# Reshaping a nanobody against a bacterial carrier domain

The target is a bacterial carrier domain-containing protein, possibly a single domain of it: MKKKELLIKLTTIFRDIMDDEDITLTDSTCADDIDEWDSLTNIQLIVAIEKEFGIKIKSGQIQSWNNVGEMVEDLLKELKDRN

The starting binder is a nanobody, numbered sequentially along its chain: EVQLVESGGGVVQPGGSLRLSCAASGFTLSEYFMYWYRQAAGIERELIASIFGFNITEYVDSVKGRFTISRDNSENTMYLQMNSLRAEDTGLYYCAKGSDDGPLSPYPFDGPVDVWGQGTLVTVSS

Every structure and binding outcome here comes from computation, and none from experiment.

## CDR2 and its neighbouring loops

Step 1. What happens when the binder takes S30L and F33Y in CDR1, along with F54I in CDR2?

Result: Predicted binding is greatly reduced, and the starting design remains the incumbent, the best so far. In it, the binder's Ser30 shares a backbone hydrogen bond with target Ser64, and Phe33 rests on target Gln63. The binder's Phe54 nestles among target Trp37, Asn42, Trp65, Asn67 and Met71, while its backbone hydrogen-bonds to those of target Ala31 and Trp65. The variant cannot be placed reliably, so its contacts are unknown.

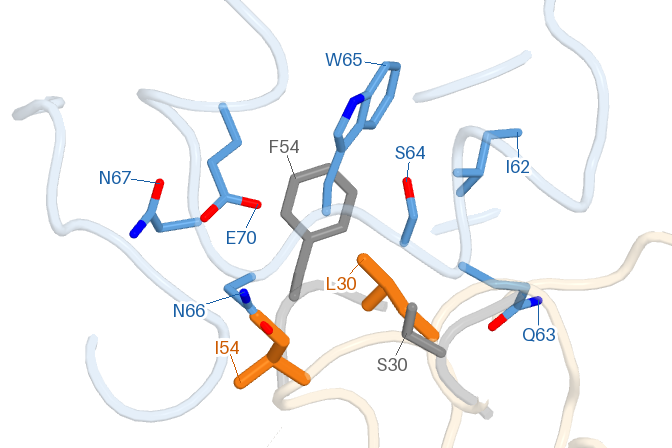
F54I and S30L overlaid on the incumbent's pose near target Ser64, Trp65 and Asn67, with old side chains gray, new ones orange and target residues blue. In every panel, a dashed line is a polar contact in that particular model; the discussion ignores those that don't recur across predictions.

Step 2. What does F54M do on its own?

Result: Predicted affinity falls steeply, and no dependable binding pose emerges. Methionine is hydrophobic but flexible, and probably cannot reproduce the fit of a flat ring against the target's Trp37 and Trp65.

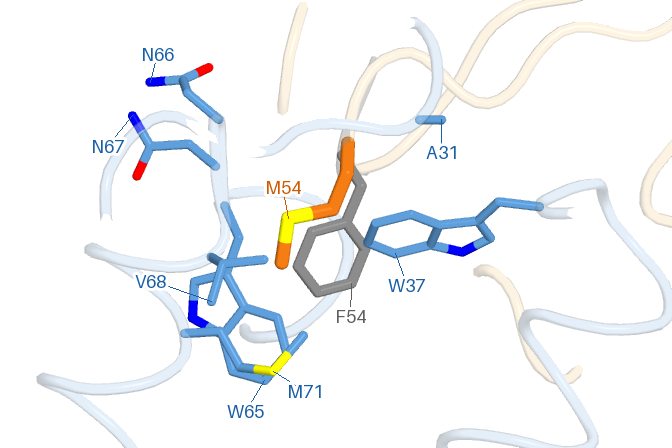
F54M among target Ala31, Trp37, Trp65 and Met71.

Step 3. How does a compact side chain fare there, with F54V?

Result: This variant is predicted to bind far worse, and its position on the target is uncertain. Valine is short and branches close to the backbone, so it may leave much of the ring's space empty.

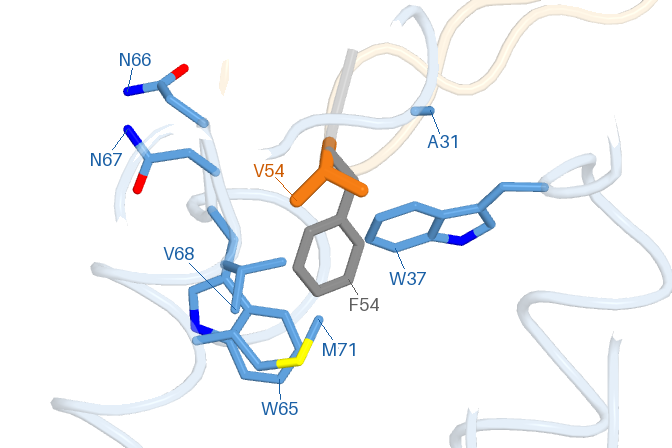
F54V with target Trp37, Trp65, Asn67 and Met71.

Step 4. What about F54H, combined with G53A beside it and G102R in CDR3?

Result: Predicted binding is sharply reduced. The incumbent's Gly53 and Gly102 make backbone hydrogen bonds to target Gln63 and Ser59, respectively, but the variant gives no trustworthy pose to compare. Histidine may be too polar for the Phe54 site, although replacing either glycine could also crowd or strain a loop.

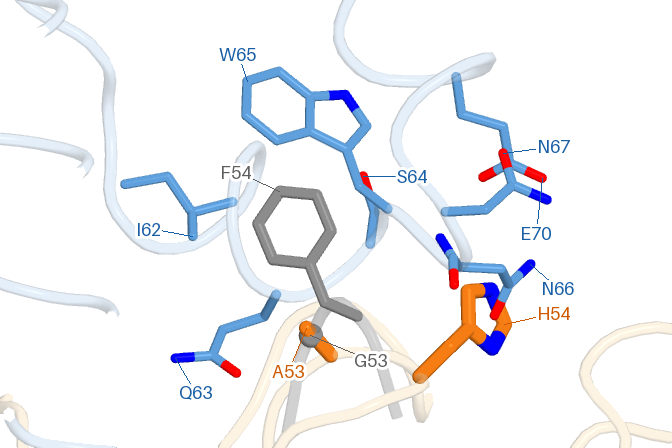
F54H and G53A overlaid on the incumbent's pose, near target Gln63, Ser64 and Trp65.

Step 5. How do F52I and N55G in CDR2 work with G102P in CDR3?

Result: Predicted affinity falls a long way. In the incumbent, Phe52 leans on target Ser39, Asn55 touches target Cys30 and hydrogen-bonds to target Asp32, and Gly102 bonds to target Ser59. With no reliable model of the new complex, the loss cannot be assigned to any one substitution.

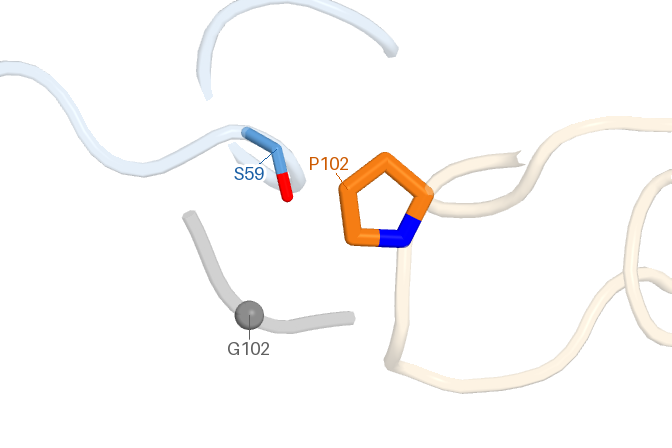
G102P overlaid on the incumbent's pose beside target Ser59.

Step 6. What follows from a conservative substitution in each loop: E31D, F52Y and L104F?

Result: The design is predicted to bind worse. Binder position 31 stays at the fringe, and Tyr52 loses the contact Phe52 had with target Ser39. The binder's Leu104 lay against target Ile43 and Ile46, whereas Phe104 meets target Ile62. Binder Arg71 gains a hydrogen bond to target Asn66, while binder Gly53 loses its bond to target Gln63. The bulkier side chains may be nudging the interface out of register.

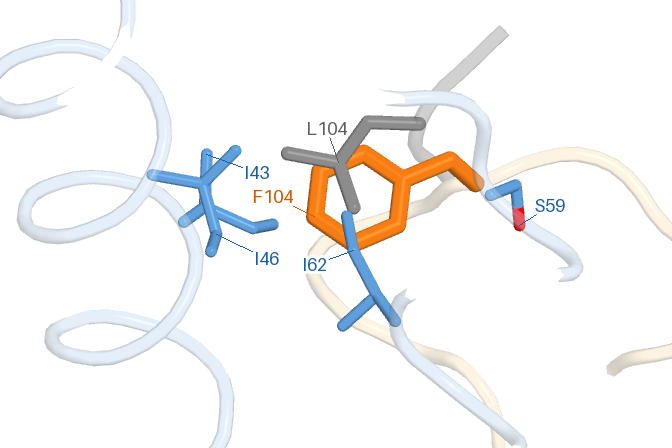
L104F near target Ile43, Ile46, Ser59 and Ile62.

Step 7. What if F54I and I56V in CDR2 come with S105V in CDR3?

Result: Predicted binding is greatly reduced, with no credible pose. The incumbent's Ile56 fits against target Ala31, Trp37, Asp38 and Asn42, while its Ser105 only grazes target Ile43. Given steps 2 and 3, losing the binder's Phe54 could be explanation enough, so this says little about the two valines.

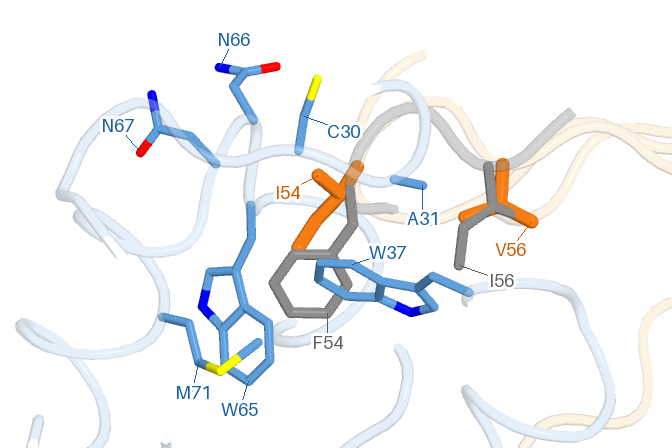
F54I and I56V with target Cys30, Ala31, Trp37 and Trp65.

## Around the target's Gln63 and Ser39

Step 8. What does removing a CDR1 ring with F33A do?

Result: Predicted affinity rises, and F33A is carried forward in a new incumbent. Where the binder's Phe33 pressed on target Gln63, Ala33 only brushes it. Binder Glu31 now meets target Gly60, and the backbone of binder Pro108 gains a hydrogen bond to target Ser39. The smaller side chain plausibly lets the surrounding loops settle against the target.

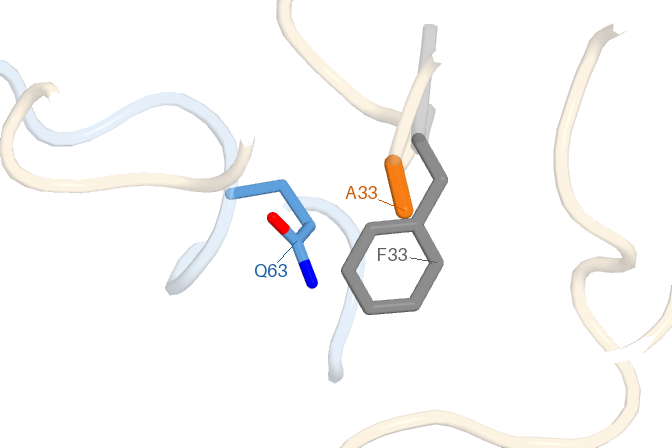
F33A beside target Gln63.

Step 9. How does this incumbent respond to E58Y in CDR2 with L104V and P108W in CDR3?

Result: The variant is predicted to bind far worse. The binder's Glu58 hydrogen-bonded to both the backbone and side chain of target Ser39, and its Leu104 lay against target Ile43, Ile46 and Ile62. Neither replacement keeps a lasting contact. Binder Trp108 merely skims target Ser39, giving up the proline's hydrogen bond there and its packing with target Leu40. Any relief from removing a negative charge near target Asp38 appears to be outweighed.

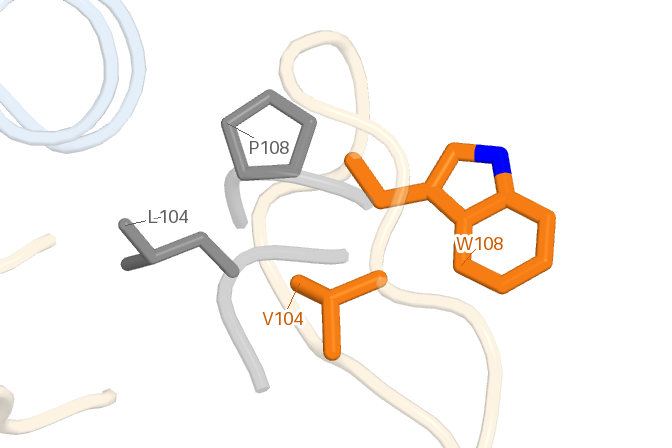
L104V and P108W, with the old binder overlaid on the new pose and no target residue near enough to draw.

Step 10. What comes of Y32T in CDR1 together with F52Y and I56N in CDR2?

Result: Predicted affinity falls sharply. Binder position 32 remains marginal, and Tyr52 adds a hydrogen bond to the backbone of target Ser39. Binder Asn56, however, keeps only target Ala31 from the isoleucine's partners, losing Trp37, Asp38 and Asn42. Nearby, binder Phe54 parts from target Asn42, and binder Asn55 loses its bond to target Asp32. A polar residue in this snug spot is a likely culprit, though it is not tested alone.

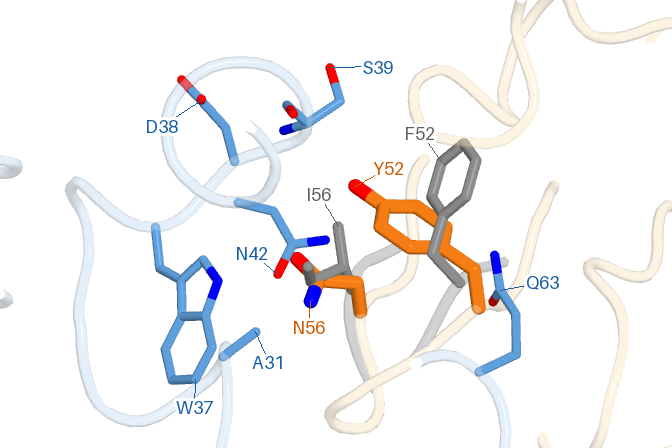
I56N and F52Y with target Ala31, Trp37, Asp38, Ser39 and Asn42.

Step 11. What does F52I do by itself?

Result: Predicted binding is reduced. The binder's Phe52 sat against target Ser39, while Ile52 makes only glancing contact with target Ser39 and Gln63. Binder Gly102 gains a backbone hydrogen bond to target Ser59, and binder Glu58 moves clear of target Asp38. CDR1, though, loses its bond from Ser30 to target Ser64 and its contact from Glu31 to target Gly60. In this background, the ring may help set how the binder sits.

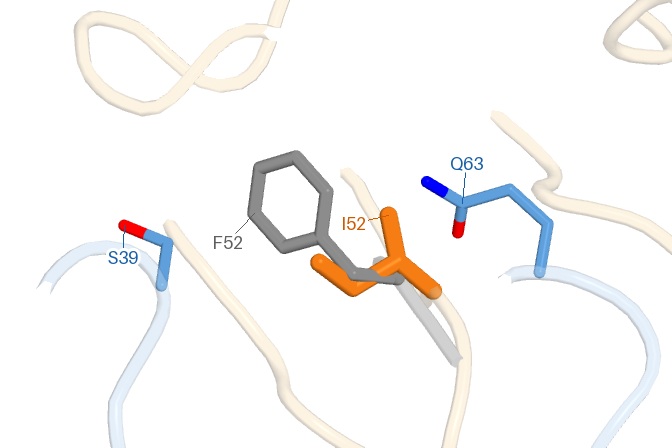
F52I near target Ser39 and Gln63.

## CDR3 and the CDR1 edge

Step 12. What happens with E31S in CDR1 plus G102P and F109Y in CDR3?

Result: This design is predicted to bind better and becomes the incumbent, adding all three substitutions to F33A. The binder's Ser31 lies against target Ser64, where Glu31 met target Gly60. Binder Pro102 hydrogen-bonds through its backbone to target Ser59 and touches target Gln63, whereas the glycine had no consistent partner. Binder Tyr109 loses the phenylalanine's faint contact with target Ser39.

Elsewhere, binder Asp101 gains hydrogen bonds to target Ser59 and Gly60, and binder Pro106 reaches target Leu40. The like charges of binder Glu58 and target Asp38 separate, while binder Ser30 loses its bond to target Ser64 and binder Phe54 its contact with target Asn42. Proline may stiffen CDR3 in a useful shape, but this step cannot divide the credit.

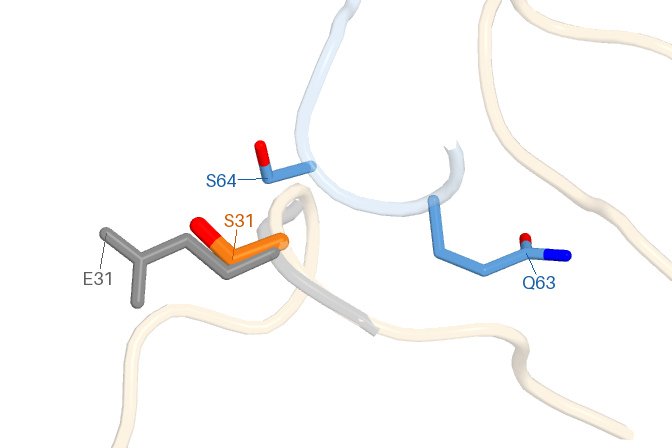
E31S near target Gln63 and Ser64, with the old binder overlaid on the new pose.

Step 13. What if that proline becomes histidine, with P102H?

Result: Predicted affinity falls. The binder's His102 hardly reaches target Ser59 and loses the contact with target Gln63. The hydrogen bonds from binder Asp101 vanish too, as does the contact between binder Pro106 and target Leu40. Losses along the loop from a single substitution support the idea that Pro102 organizes CDR3.

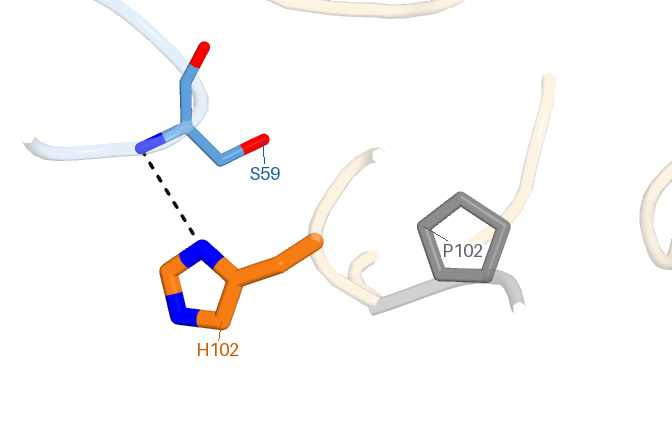
P102H beside target Ser59, with the old binder overlaid on the new pose.

Step 14. How does a positive charge in CDR1 fare, with Y32K?

Result: Predicted binding is essentially unchanged, and the incumbent keeps Tyr32. Tyrosine and lysine both just graze target Gln63, which probably explains why such different chemistry matters so little.

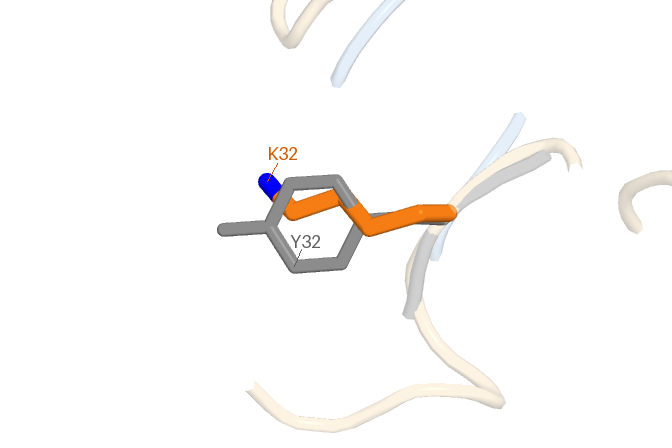
Y32K, with no target residue close enough to draw.

Step 15. What about P103Y and P106H in CDR3, alongside F52T in CDR2?

Result: The variant is predicted to bind much worse. The incumbent's Pro106 rests on target Leu40 and Ile43 and makes a backbone hydrogen bond to target Ser39, while His106 meets target Ile62 instead. Binder Thr52 keeps little of the phenylalanine's contact with target Gln63, and position 103 has no regular partner either way. Binder Asp101 loses its hydrogen bonds and binder Pro102 leaves target Gln63, suggesting that CDR3 shifts, perhaps because two prolines are gone.

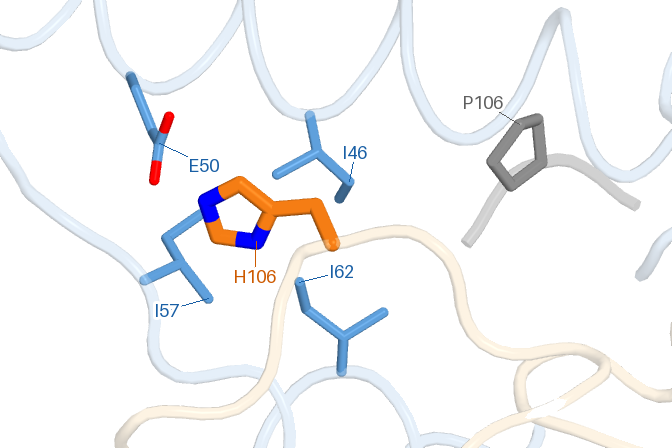
P106H near target Ile46, Glu50, Ile57 and Ile62, with the old binder overlaid on the new pose.

## The aromatic positions of CDR2

Step 16. What does F52I do in the present incumbent?

Result: Predicted binding is improved, and F52I is carried forward. The binder's Phe52 here lies against target Gln63, while Ile52 only lightly touches target Ser39 and Gln63, so the contacts do not explain the gain. The same substitution lowered predicted affinity in step 11, so its effect depends on the substitutions added in step 12.

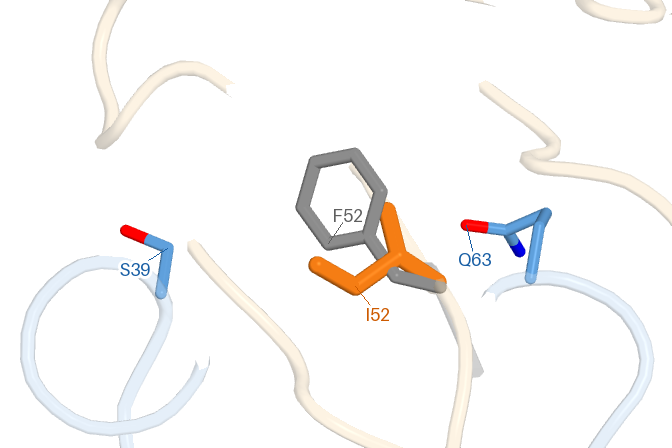
F52I with target Ser39 and Gln63.

Step 17. How does a small amide side chain do at position 54, with F54N?

Result: Predicted affinity falls drastically, and the incumbent stays. The variant has no reliable pose. Asparagine presumably lacks the broad nonpolar face that the binder's Phe54 offers to target Trp37, Trp65 and Met71.

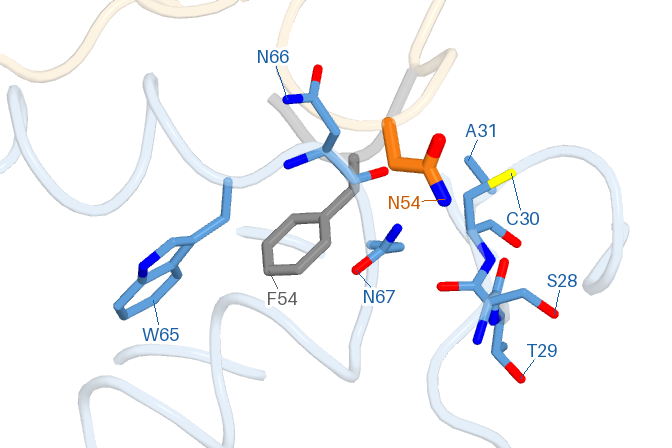
F54N overlaid on the incumbent's pose, near target Cys30, Ala31, Trp65 and Asn67.

## What this target wants from a binder

The best design overall carries E31S, F33A, F52I, G102P and F109Y: EVQLVESGGGVVQPGGSLRLSCAASGFTLSSYAMYWYRQAAGIERELIASIIGFNITEYVDSVKGRFTISRDNSENTMYLQMNSLRAEDTGLYYCAKGSDDPPLSPYPYDGPVDVWGQGTLVTVSS

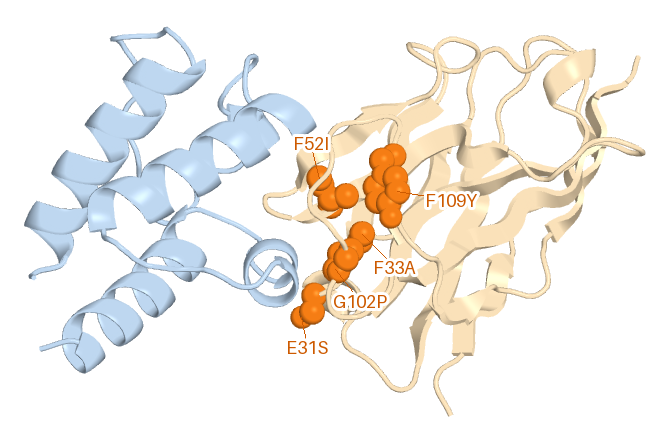
The whole final complex, with the target pale blue, the binder pale orange and side chains that differ from the start as orange spheres.

This design has a confidently modelled interface and is predicted to bind far better than the start.

The predictions favor an anchor in CDR2, built on phenylalanine at binder position 54. Its ring sits among target Trp37, Trp65 and Met71, and its backbone pairs with target Ala31 and Trp65. Every design with isoleucine, methionine, valine, histidine or asparagine there is predicted to bind far worse. Around it, the favored designs keep Asn55 bonded to target Asp32, hydrophobic Ile56 against target Trp37, and Glu58 accepting hydrogen bonds from target Ser39, although these three were changed only in combinations.

In CDR3, the predictions favor proline at 102, which appears to position binder Asp101 for hydrogen bonds to target Ser59 and Gly60. The binder's nonpolar Leu104 and Pro106 cover the target helix bearing Leu40 and Ile43, and every combination that replaces either lowers predicted affinity.

Near target Gln63, less bulk can help: alanine is favored over phenylalanine at binder position 33, and isoleucine at 52 is favored once E31S, G102P and F109Y are present. The changes to avoid are those that remove the binder's Phe54 ring, thin the packing around its Ile56, or pull CDR3 away from the target's helices.